# An antibody Fv against an XRE family transcriptional regulator

A glutamate in a loop between helices marked this site on the target, a bacterial XRE family transcriptional regulator. In the starting design, both antibody chains converged on it. All structures and binding effects described here were computed, with none measured.

Target sequence: MPQSLHPLGSAIKKQREKLGLSQEKLAERCGFDRTYISMLERGRRNPSLLNLLKLAEGLETSVSVLTEVYNGTRTNQSRARSANTSRNSRA

Starting design: VH: EVKLVESGGDLVKPGGSLKLSCAASGFTFSDYSMSWVRQTPDKRLEWVATIAHLFGLKYYPDSVKGRFTISRDNAKNTLYLQMSSLKSEDTAMYYCARNEGYFSGYFAYWGQGTTVTVSS VL: DIELTQSPSSLTVTAGEKVTMSCKSSQSLYHDYLKENLLTWYQQKPGQPPKLLIYWASTRASGVPDRFTGSGSGRDFTLTISSVQAEDLAVYYCQNDRIFLTTFGAGTKLELK

The two are predicted to dock like this:
């Protein structure tokens, strides 16, 4: 599998552990099998956009945050303001 | 005007089953996550179930997991709670409530509730 | 589970007095992504469903009078009624409103002399 999937797997694992969730609990939240979470965290599966959206919801975050590791040297200020704006629009 | 109306509450024996309904109107039902919250006779509030508006994912506390199933029919603007293996501690007023936040589950709109009594 | 402890369990006060009640959480309610404390306050009058007062610790819901103020962060939260009125007779509940972990406090009953 491409090395390009390991950064996503690492981001998923870090966020899951930050929330104190087991792989089984995260799988339950997302409607996935625990094995699928394990494979994602090890960079062994390329998730669809729809599966990324389910993951983000279960991890209490956004696809944008989970994929930040793939960003280049673009303006970080725009990204931070967009996250704050998204929070306001939900109220 | 947002309106939520629960129905289906009844007297049921332990081990029995019951299905509650909540009719929703005054908003685009499919855009909102929906929840059931119950109030026991001692007036304590307890979250029972949530169904997310995206993908229909379902969440439960351990106290009802495996016994209760939340579902929705977006075409009928109706939320459901299927209860099985009922116990005396499930006796409560059951409220239908609309989730207002994306990762936050506070409730600006509640129904009037329907009473479930589980006793011999 | 996140436990919420409300104190006192009941209060008896005279109309016009300032009232303060506490909600303490066993864990921080700060949500890293939302940058908000996910603590909500409800008012419940006899025979009625709960009514939303304050969400995200300090944001007043639409139509809620200015005398109701929510404050606090992390694990310690306060609801203040600056000048209690007769219609404020109710039970007040706090809620940890994280979508997967939602729990409620046992309530504080407000009674007027």
């Amino acid at each position: 599998m491409p090395q390009s999937l390991h950064p996503l797997g690492s981001a998923i694992k870090k966020q899951r552990e930050k929330l104190g969730l087991s792989q089984e609990k995260l799988a339950e939240r997302c409607g996935f099998d625990r094995t699928y979470i394990s494979m994602l965290e090890r960079g062994r599966r390329n998730p669809s956009l729809l599966n990324l959206l389910k993951l983000a919801e279960g991890l209490e975050t956004s696809v944008s945050v989970l994929t930040e590791v793939y960003n280049g040297t673009r303006t970080n200020q725009s990204r931070a303001r967009s996250a704050n704006t998204s929070r306001n629009s939900r109220a | 005007e947002v309106k939520l109306v629960e129905s289906g509450g009844d007297l049921v024996k332990p081990g029995g089953s019951l299905k509650l309904s909540c009719a929703a109107s005054g908003f685009t039902f499919s855009d909102y996550s929906m929840s059931w919250v119950r109030q026991t006779p001692d007036k304590r509030l307890e979250w029972v179930a949530t169904i997310a508006h995206l993908f229909g994912l379902k969440y439960y506390p351990d106290s009802v997991k495996g016994r209760f199933t939340i579902s929705r029919d977006n075409a009928k603007n109706t939320l459901y709670l299927q209860m099985s293996s009922l116990k005396s501690e499930d006796t409560a007023m059951y409220y239908c409530a609309r989730n207002e936040g994306y990762f936050s589950g506070y409730f600006a709109y509640w129904g009037q509730g329907t009473t479930v009594t589980v006793s011999s | 589970d996140i436990e919420l402890t409300q104190s006192p369990s009941s209060l008896t006060v005279t109309a016009g007095e300032k009232v303060t009640m506490s909600c303490k959480s066993s864990q921080s309610l700060y949500h890293d992504y939302l940058k908000e404390n996910l603590l909500t306050w409800y008012q419940q009058k006899p025979g009625q469903p709960p009514k939303l007062l304050i969400y995200w610790a300090s944001t007043r819901a639409s139509g809620v009078p200015d005398r109701f103020t929510g404050s606090g962060s992390g694990r310690d939260f306060t609801l203040t009624i600056s000048s209690v009125q007769a219609e404020d007779l109710a039970v007040y509940y706090c809620q940890n409103d994280r979508i997967f972990l939602t729990t409620f406090g046992a309530g504080t009953k407000l009674e007027l002399k």

Numbering is sequential along each chain and follows no antibody scheme. Binder residues carry the label VH or VL, and unlabelled residues belong to the target.

That glutamate, Glu60, initially met VL His31, VL Arg98, VL Phe100 and VH Phe103. VL Tyr33 covered the stretch just beyond it, while CDR-H2 lay against the helices bearing Arg29 and Lys54. Each round edited the working design, meaning the best so far, and was compared with it.

## Round 1: VH A52S, G101S, Y106D and VL Y33R

Together, VH A52S, G101S and Y106D and VL Y33R came out behind in the prediction. VL Tyr33 in CDR-L1 had rested on Thr61, Ser62 and Val65, whereas the edited VH positions had made little or no contact. The variant could not be placed reliably on the target. Losing the aromatic ring may have mattered, but that edit was not isolated.

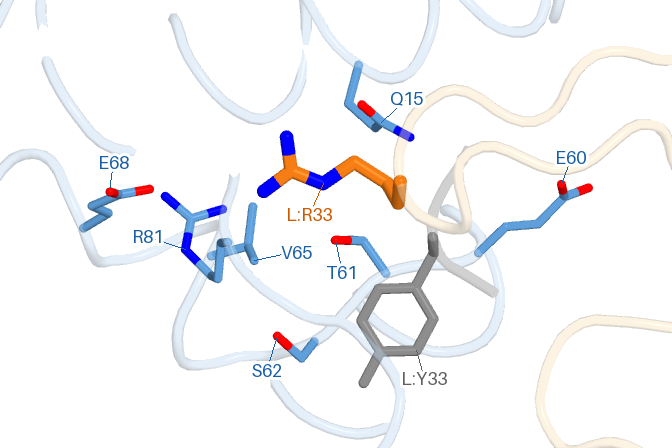
VL Y33R near Thr61, Ser62 and Val65, with the old side chain gray, the new one orange and target residues blue. Each close-up shows one of several predicted models, with close polar atoms joined by dashes; only those that persist from model to model count as bonds in the text.

## Round 2: VH Y59H

VH Y59H left predicted binding about the same and was not kept. The pose shifted, but histidine at this CDR-H2 position lay against Arg29 as tyrosine had. Either flat ring apparently offered a suitable surface for the long arginine side chain.

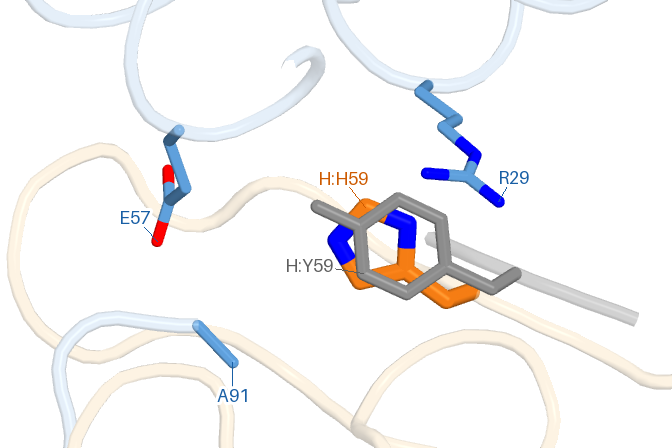
VH Y59H beside Arg29 and Glu57.

## Round 3: VL L34D and L101T

VL L34D and L101T were computed to be favorable, and both entered the working design. VL position 34 had no lasting target contact with either side chain, and VL position 101 only grazed Arg29 before and after. Both edits made the fringe of the interface more polar, but the contacts did not explain the gain.

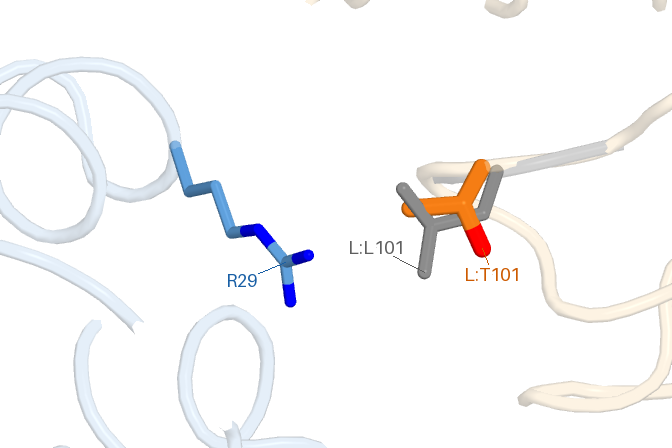
VL L101T next to Arg29.

## Round 4: VL R98N

VL R98N was predicted to stabilize the complex and was carried forward. The CDR-L3 arginine had lain against Glu60 and formed a salt bridge with it, while asparagine made a hydrogen bond instead. Elsewhere, VH Phe55 lost contact with Leu50. A short amide may have satisfied the crowded glutamate at less cost than immobilizing a long, charged side chain and stripping away its water.

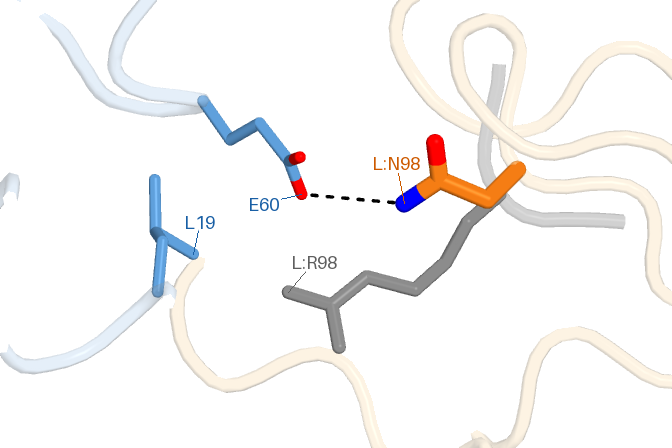
VL R98N with Glu60 and Leu19.

## Round 5: VH A52G, K58T, Y59H and G105A

The combination of VH A52G, K58T, Y59H and G105A came out ahead in the prediction and became the working design. VH His59 stayed on Arg29 but lacked the hydrogen bond that tyrosine had by then formed with Glu57. VH Gly52 gave up a faint contact with Glu57, and VH positions 58 and 105 remained off the target.

The pose shifted, and VH Phe55 regained Leu50. Since VH Y59H alone had been neutral earlier, the gain probably depended on the other edits or on the combination.

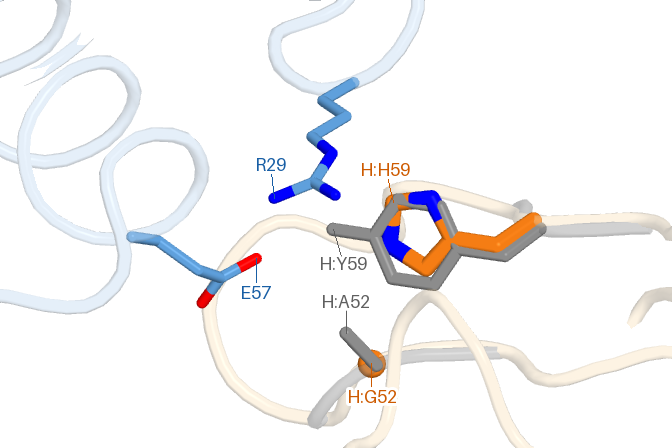
VH Y59H and A52G near Arg29 and Glu57.

## Round 6: VH F103Y and VL T101Q

Pairing VH F103Y with VL T101Q was computed to be strongly unfavorable. In CDR-H3, tyrosine preserved the contacts with Glu57, Glu60 and Thr61 and added a hydrogen bond to the Thr61 backbone. VL Gln101 merely brushed Arg29, as threonine had. These contacts did not account for the loss, and the extra hydrogen bond proved a poor guide to the outcome.

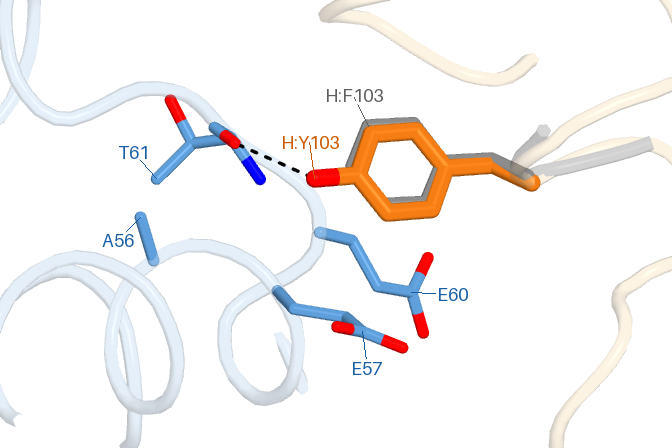
VH F103Y among Glu57, Glu60 and Thr61.

## Round 7: VH L57P and VL F100L

With VH L57P and VL F100L, the design came out far behind in the prediction. VH Leu57 had covered Cys30 and Lys54, and VL Phe100 had spanned Arg29, Glu57, Gly58 and Glu60. No dependable pose emerged afterward. Proline could have distorted CDR-H2, or leucine could have been too small to replace the broad CDR-L3 ring.

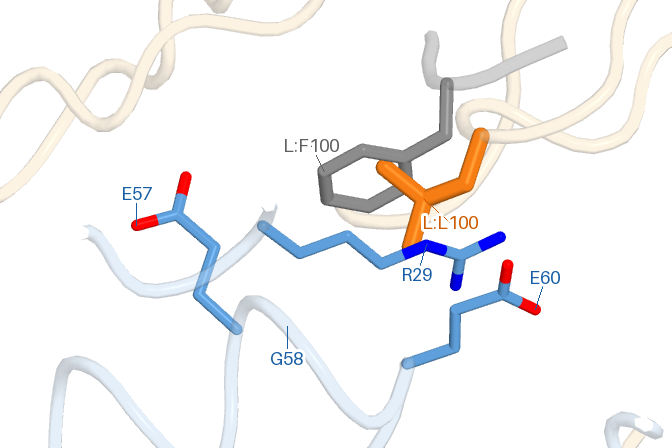
VL F100L with Arg29, Glu57, Gly58 and Glu60.

## Round 8: VH G52A, H59Y, A105G and VL N98K

VH G52A, H59Y and A105G, joined by VL N98K, were predicted to destabilize the complex greatly. The VH edits undid most of round 5 and restored the hydrogen bond from VH Tyr59 to Glu57. VL Lys98 found no steady partner where asparagine had bonded to Glu60, and framework residue VH Lys65 stopped packing against Glu28. The reversions, the lysine or both could have been responsible.

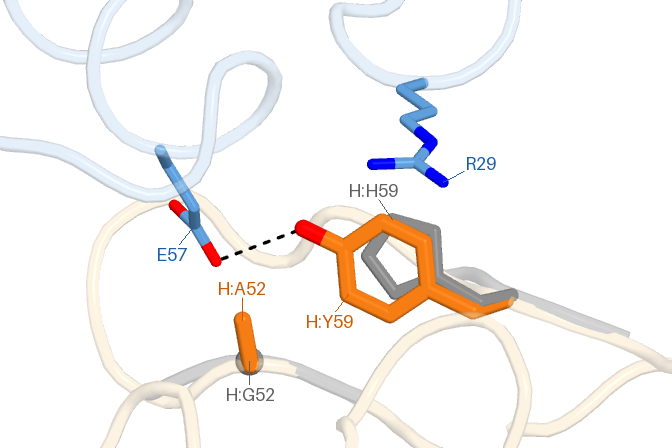
VH H59Y and G52A near Arg29 and Glu57, with the old binder laid onto the new pose.

## Round 9: VH L57R, Y102W and VL D32R, Y33F

The set of VH L57R and Y102W with VL D32R and Y33F was computed to be highly unfavorable. Beforehand, VH Tyr102 had hydrogen-bonded to Glu57 and VL Asp32 had formed a salt bridge with Lys18. The new contacts were too uncertain to read. Both arginines replaced residues that had touched target lysines, Lys54 for VH and Lys18 for VL, so charge repulsion was a plausible contributor.

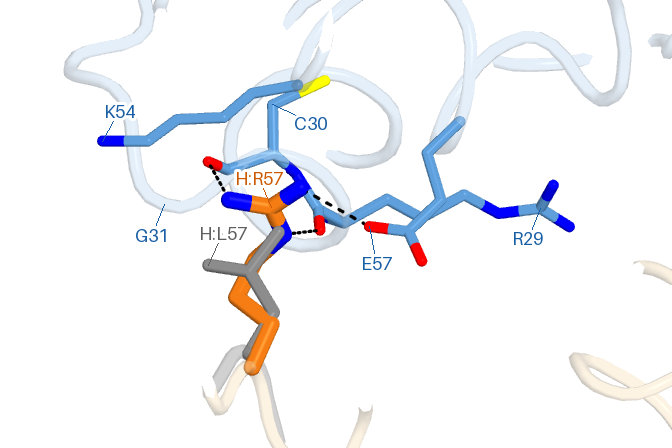
VH L57R near Cys30 and Lys54.

## Round 10: VH F103L and VL D34L, D97S, T102S

VH F103L with VL D34L, D97S and T102S came out ahead in the prediction, and all four were kept. VH Leu103 held on to Glu57 and Glu60 but released Thr61. The pose shifted, and VH Tyr102 moved its hydrogen bond from Glu57 to the Thr61 backbone, perhaps using room left by its smaller neighbor.

None of the edited VL positions touched the target steadily, before or after. The return of VL Leu34 suggested that the aspartate from round 3 was dispensable.

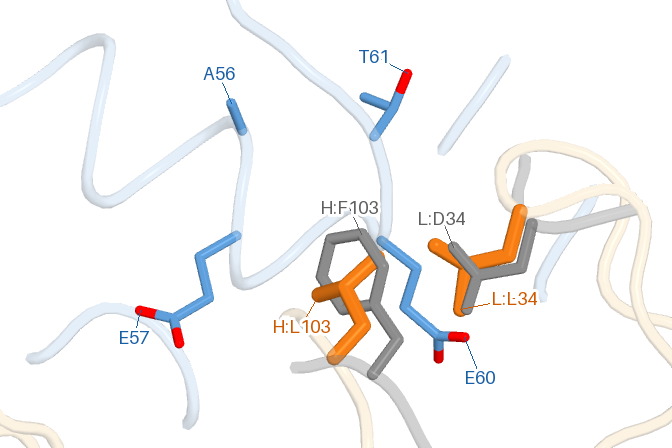
VH F103L and VL D34L with Glu57, Glu60 and Thr61.

## Round 11: VH L57F

On its own, VH L57F was predicted to destabilize the complex. Phenylalanine reached Cys30 and Lys54 just as leucine had, but nearby VH His59 lost its contact with Arg29. The bulkier ring may have disturbed the seating of CDR-H2 without gaining a new partner.

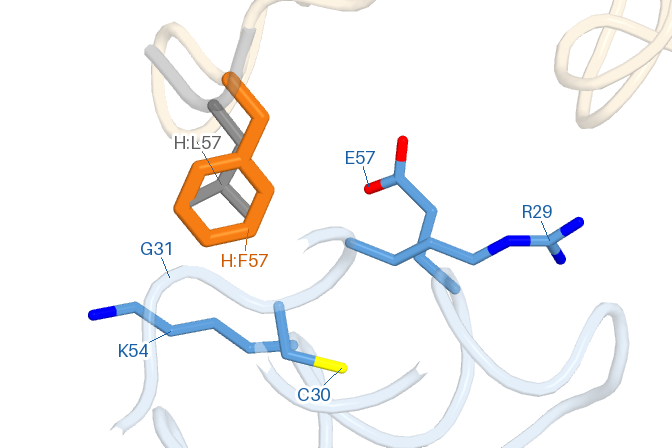
VH L57F beside Arg29, Cys30 and Lys54.

## Round 12: VH L57D and VL Y33V, F100P, T101L

A variant carrying VH L57D and VL Y33V, F100P and T101L came out far behind in the prediction. Its placement on the target was unresolved. The edits put a charge where leucine had covered Cys30 and removed the VL rings that had lain over Val65 and Gly58. Losing so much nonpolar surface probably hurt, although no single edit could be blamed.

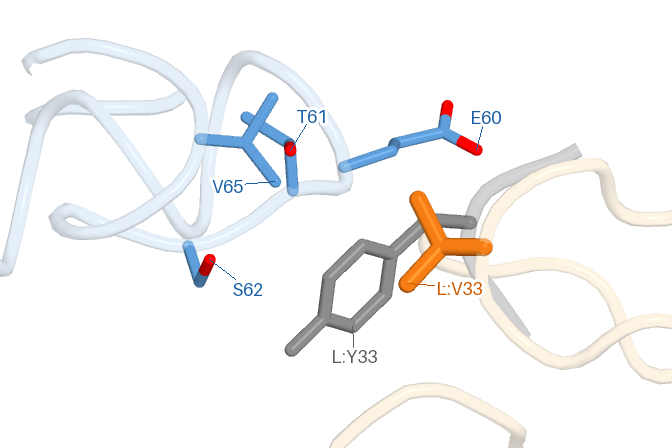
VL Y33V near Thr61, Ser62 and Val65, with the variant laid onto the earlier design's pose.

## Round 13: VH L103F

The single reversion VH L103F was computed to be unfavorable. Phenylalanine recovered the Thr61 contact, but VH Tyr102 lost its hydrogen bond to that residue's backbone, and VL Phe100 came off Glu57. This isolated one edit from round 10 and supported a benefit from leucine itself. The larger ring seemed to gain contact at its neighbors' expense.

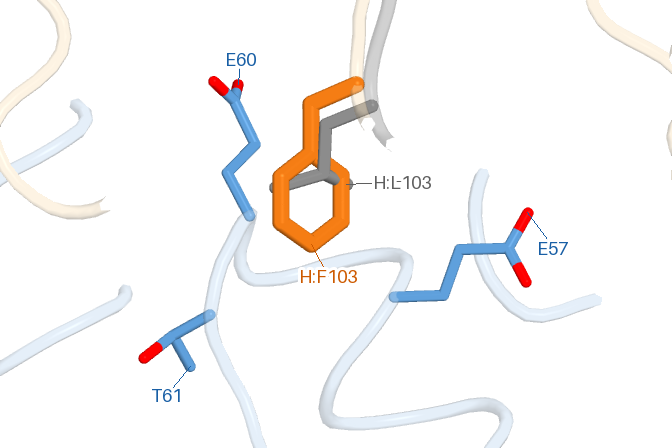
VH L103F against Glu57, Glu60 and Thr61.

## Round 14: VH L57M and VL H31N, D32Q, N98K

Combining VH L57M with VL H31N, D32Q and N98K was predicted to destabilize the complex. Methionine kept the contacts with Cys30 and Lys54. VL His31 had both leaned on Glu60 and hydrogen-bonded to it, whereas asparagine only bonded to its backbone. VL Gln32 reduced the Lys18 salt bridge to a hydrogen bond, and VL Lys98 replaced a hydrogen bond to Glu60 with a salt bridge.

Elsewhere, VH Leu103 reached Thr61 and VH Lys65 no longer packed against Glu28. A looser CDR-L1 grip may have outweighed any benefit from the new charge pair.

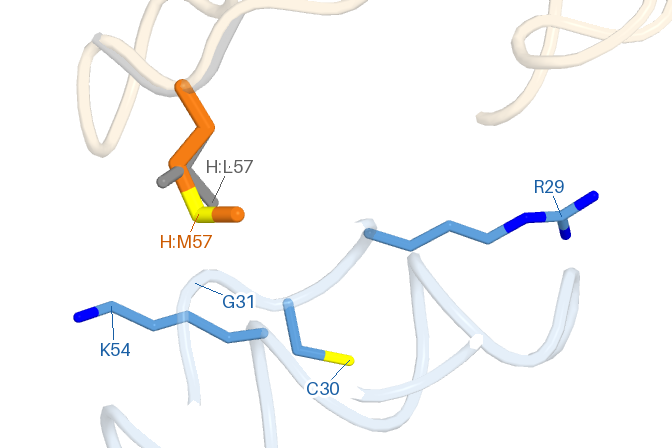
VH L57M near Cys30 and Lys54, with the old binder laid onto the new pose.

## Round 15: VH F55I and VL D32R

VH F55I and VL D32R were together computed to be very unfavorable. VH Phe55 had sat on Leu53 and Lys54, and VL Asp32 had paired with Lys18. The variant yielded no trustworthy pose. Branched isoleucine may have covered the helix poorly, and arginine may have repelled Lys18, but the two effects could not be separated.

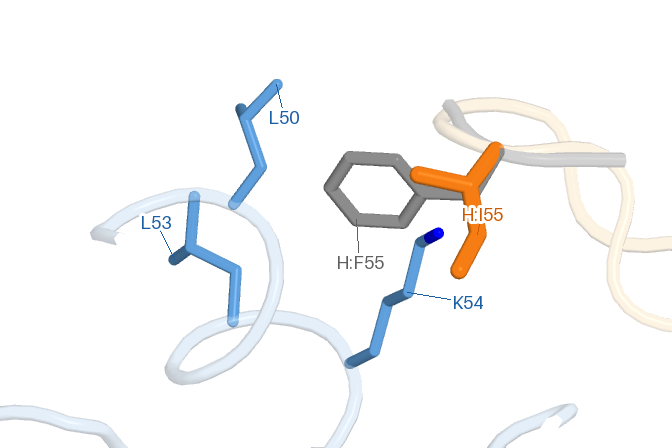
VH F55I near Leu50, Leu53 and Lys54, with the variant overlaid on the earlier design's pose.

## Round 16: VH F55V and VL D32Y, Y33F, F100L

VH F55V plus VL D32Y, Y33F and F100L came out far behind in the prediction. The edits shrank the side chains that had faced Leu53 and Gly58, removed the charge opposite Lys18 and took the hydroxyl from the ring on Ser62. With no reliable placement of the variant, a combined loss of packing and charge pairing remained only a likely explanation.

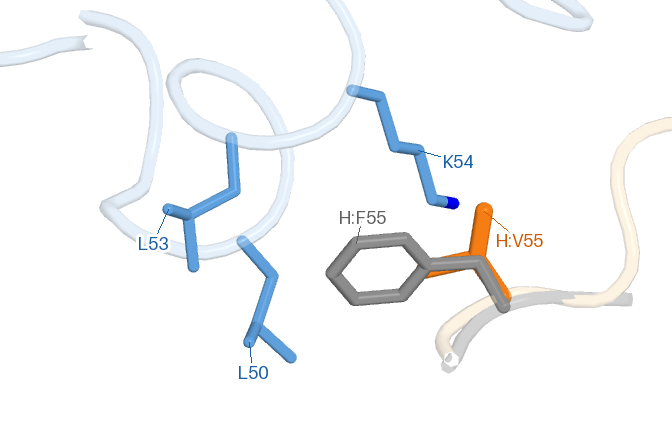
VH F55V beside Leu50, Leu53 and Lys54, with the variant set onto the earlier design's pose.

## Round 17: VH L57F, L103F and VL Y33R, F100N

VH L57F and L103F with VL Y33R and F100N were predicted to destabilize the complex severely. Each VH edit had already been unfavorable alone. The VL edits also put polar side chains in place of the rings that had covered Thr61 and Gly58, which may have deepened the loss. No credible binding arrangement was found.

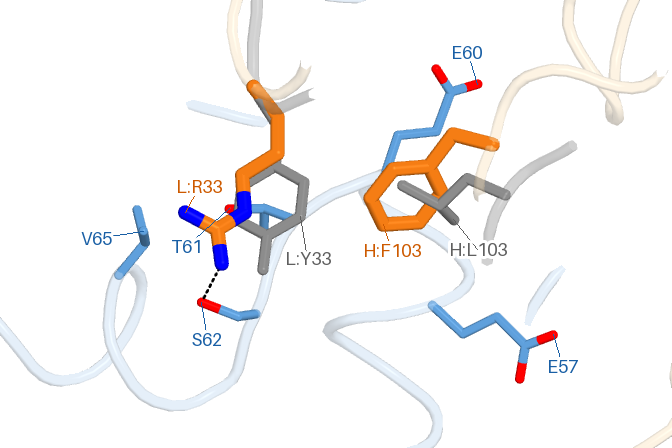
VL Y33R and VH L103F with Glu57, Glu60, Thr61, Ser62 and Val65.

## The final design

The working design from round 10 was the best overall. It came out far ahead of the start in the prediction, with a confidently modelled interface. It carried VH A52G, K58T, Y59H, F103L and G105A, along with VL D97S, R98N, L101T and T102S.

Final design: VH: EVKLVESGGDLVKPGGSLKLSCAASGFTFSDYSMSWVRQTPDKRLEWVATIGHLFGLTHYPDSVKGRFTISRDNAKNTLYLQMSSLKSEDTAMYYCARNEGYLSAYFAYWGQGTTVTVSS VL: DIELTQSPSSLTVTAGEKVTMSCKSSQSLYHDYLKENLLTWYQQKPGQPPKLLIYWASTRASGVPDRFTGSGSGRDFTLTISSVQAEDLAVYYCQNSNIFTSTFGAGTKLELK

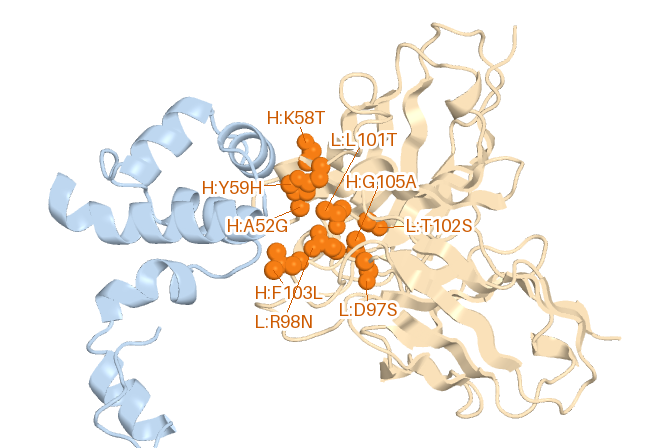
The whole final complex, with the target pale blue, the binder pale orange and side chains that differ from the start as orange spheres.

## What this target wants from a binder

Around Glu60, the predictions favored compact partners: a neutral hydrogen-bonding asparagine over arginine at VL 98, and leucine over phenylalanine at VH 103. Single edits supported both choices. VL His31 also hydrogen-bonded to Glu60, while VH Tyr102 reached the Thr61 backbone.

The favored designs kept aromatic rings at VL Phe100 across Arg29, Glu57, Gly58 and Glu60, at VL Tyr33 over Thr61, Ser62 and Val65, and at VH Phe55 on Leu53 and Lys54. Every variant that replaced one lost a reliable pose, though always alongside other edits. Leucine suited VH 57 better than phenylalanine against Cys30 and Lys54, and either histidine or tyrosine at VH 59 could cover Arg29. Salt bridges from VL Asp32 to Lys18 and from VH Lys65 to Glu28 completed the interface. VH Lys65 also lay near the like-charged Lys25 and was never edited.

The predictions argued against extra bulk at VH 57 and VH 103 and, less directly, against removing the aromatic anchors, placing proline or a charge at VH 57, or setting a positive residue opposite Lys18. An added hydrogen bond or salt bridge did not ensure better predicted binding, and the fit of each side chain among its neighbors appeared to matter at least as much.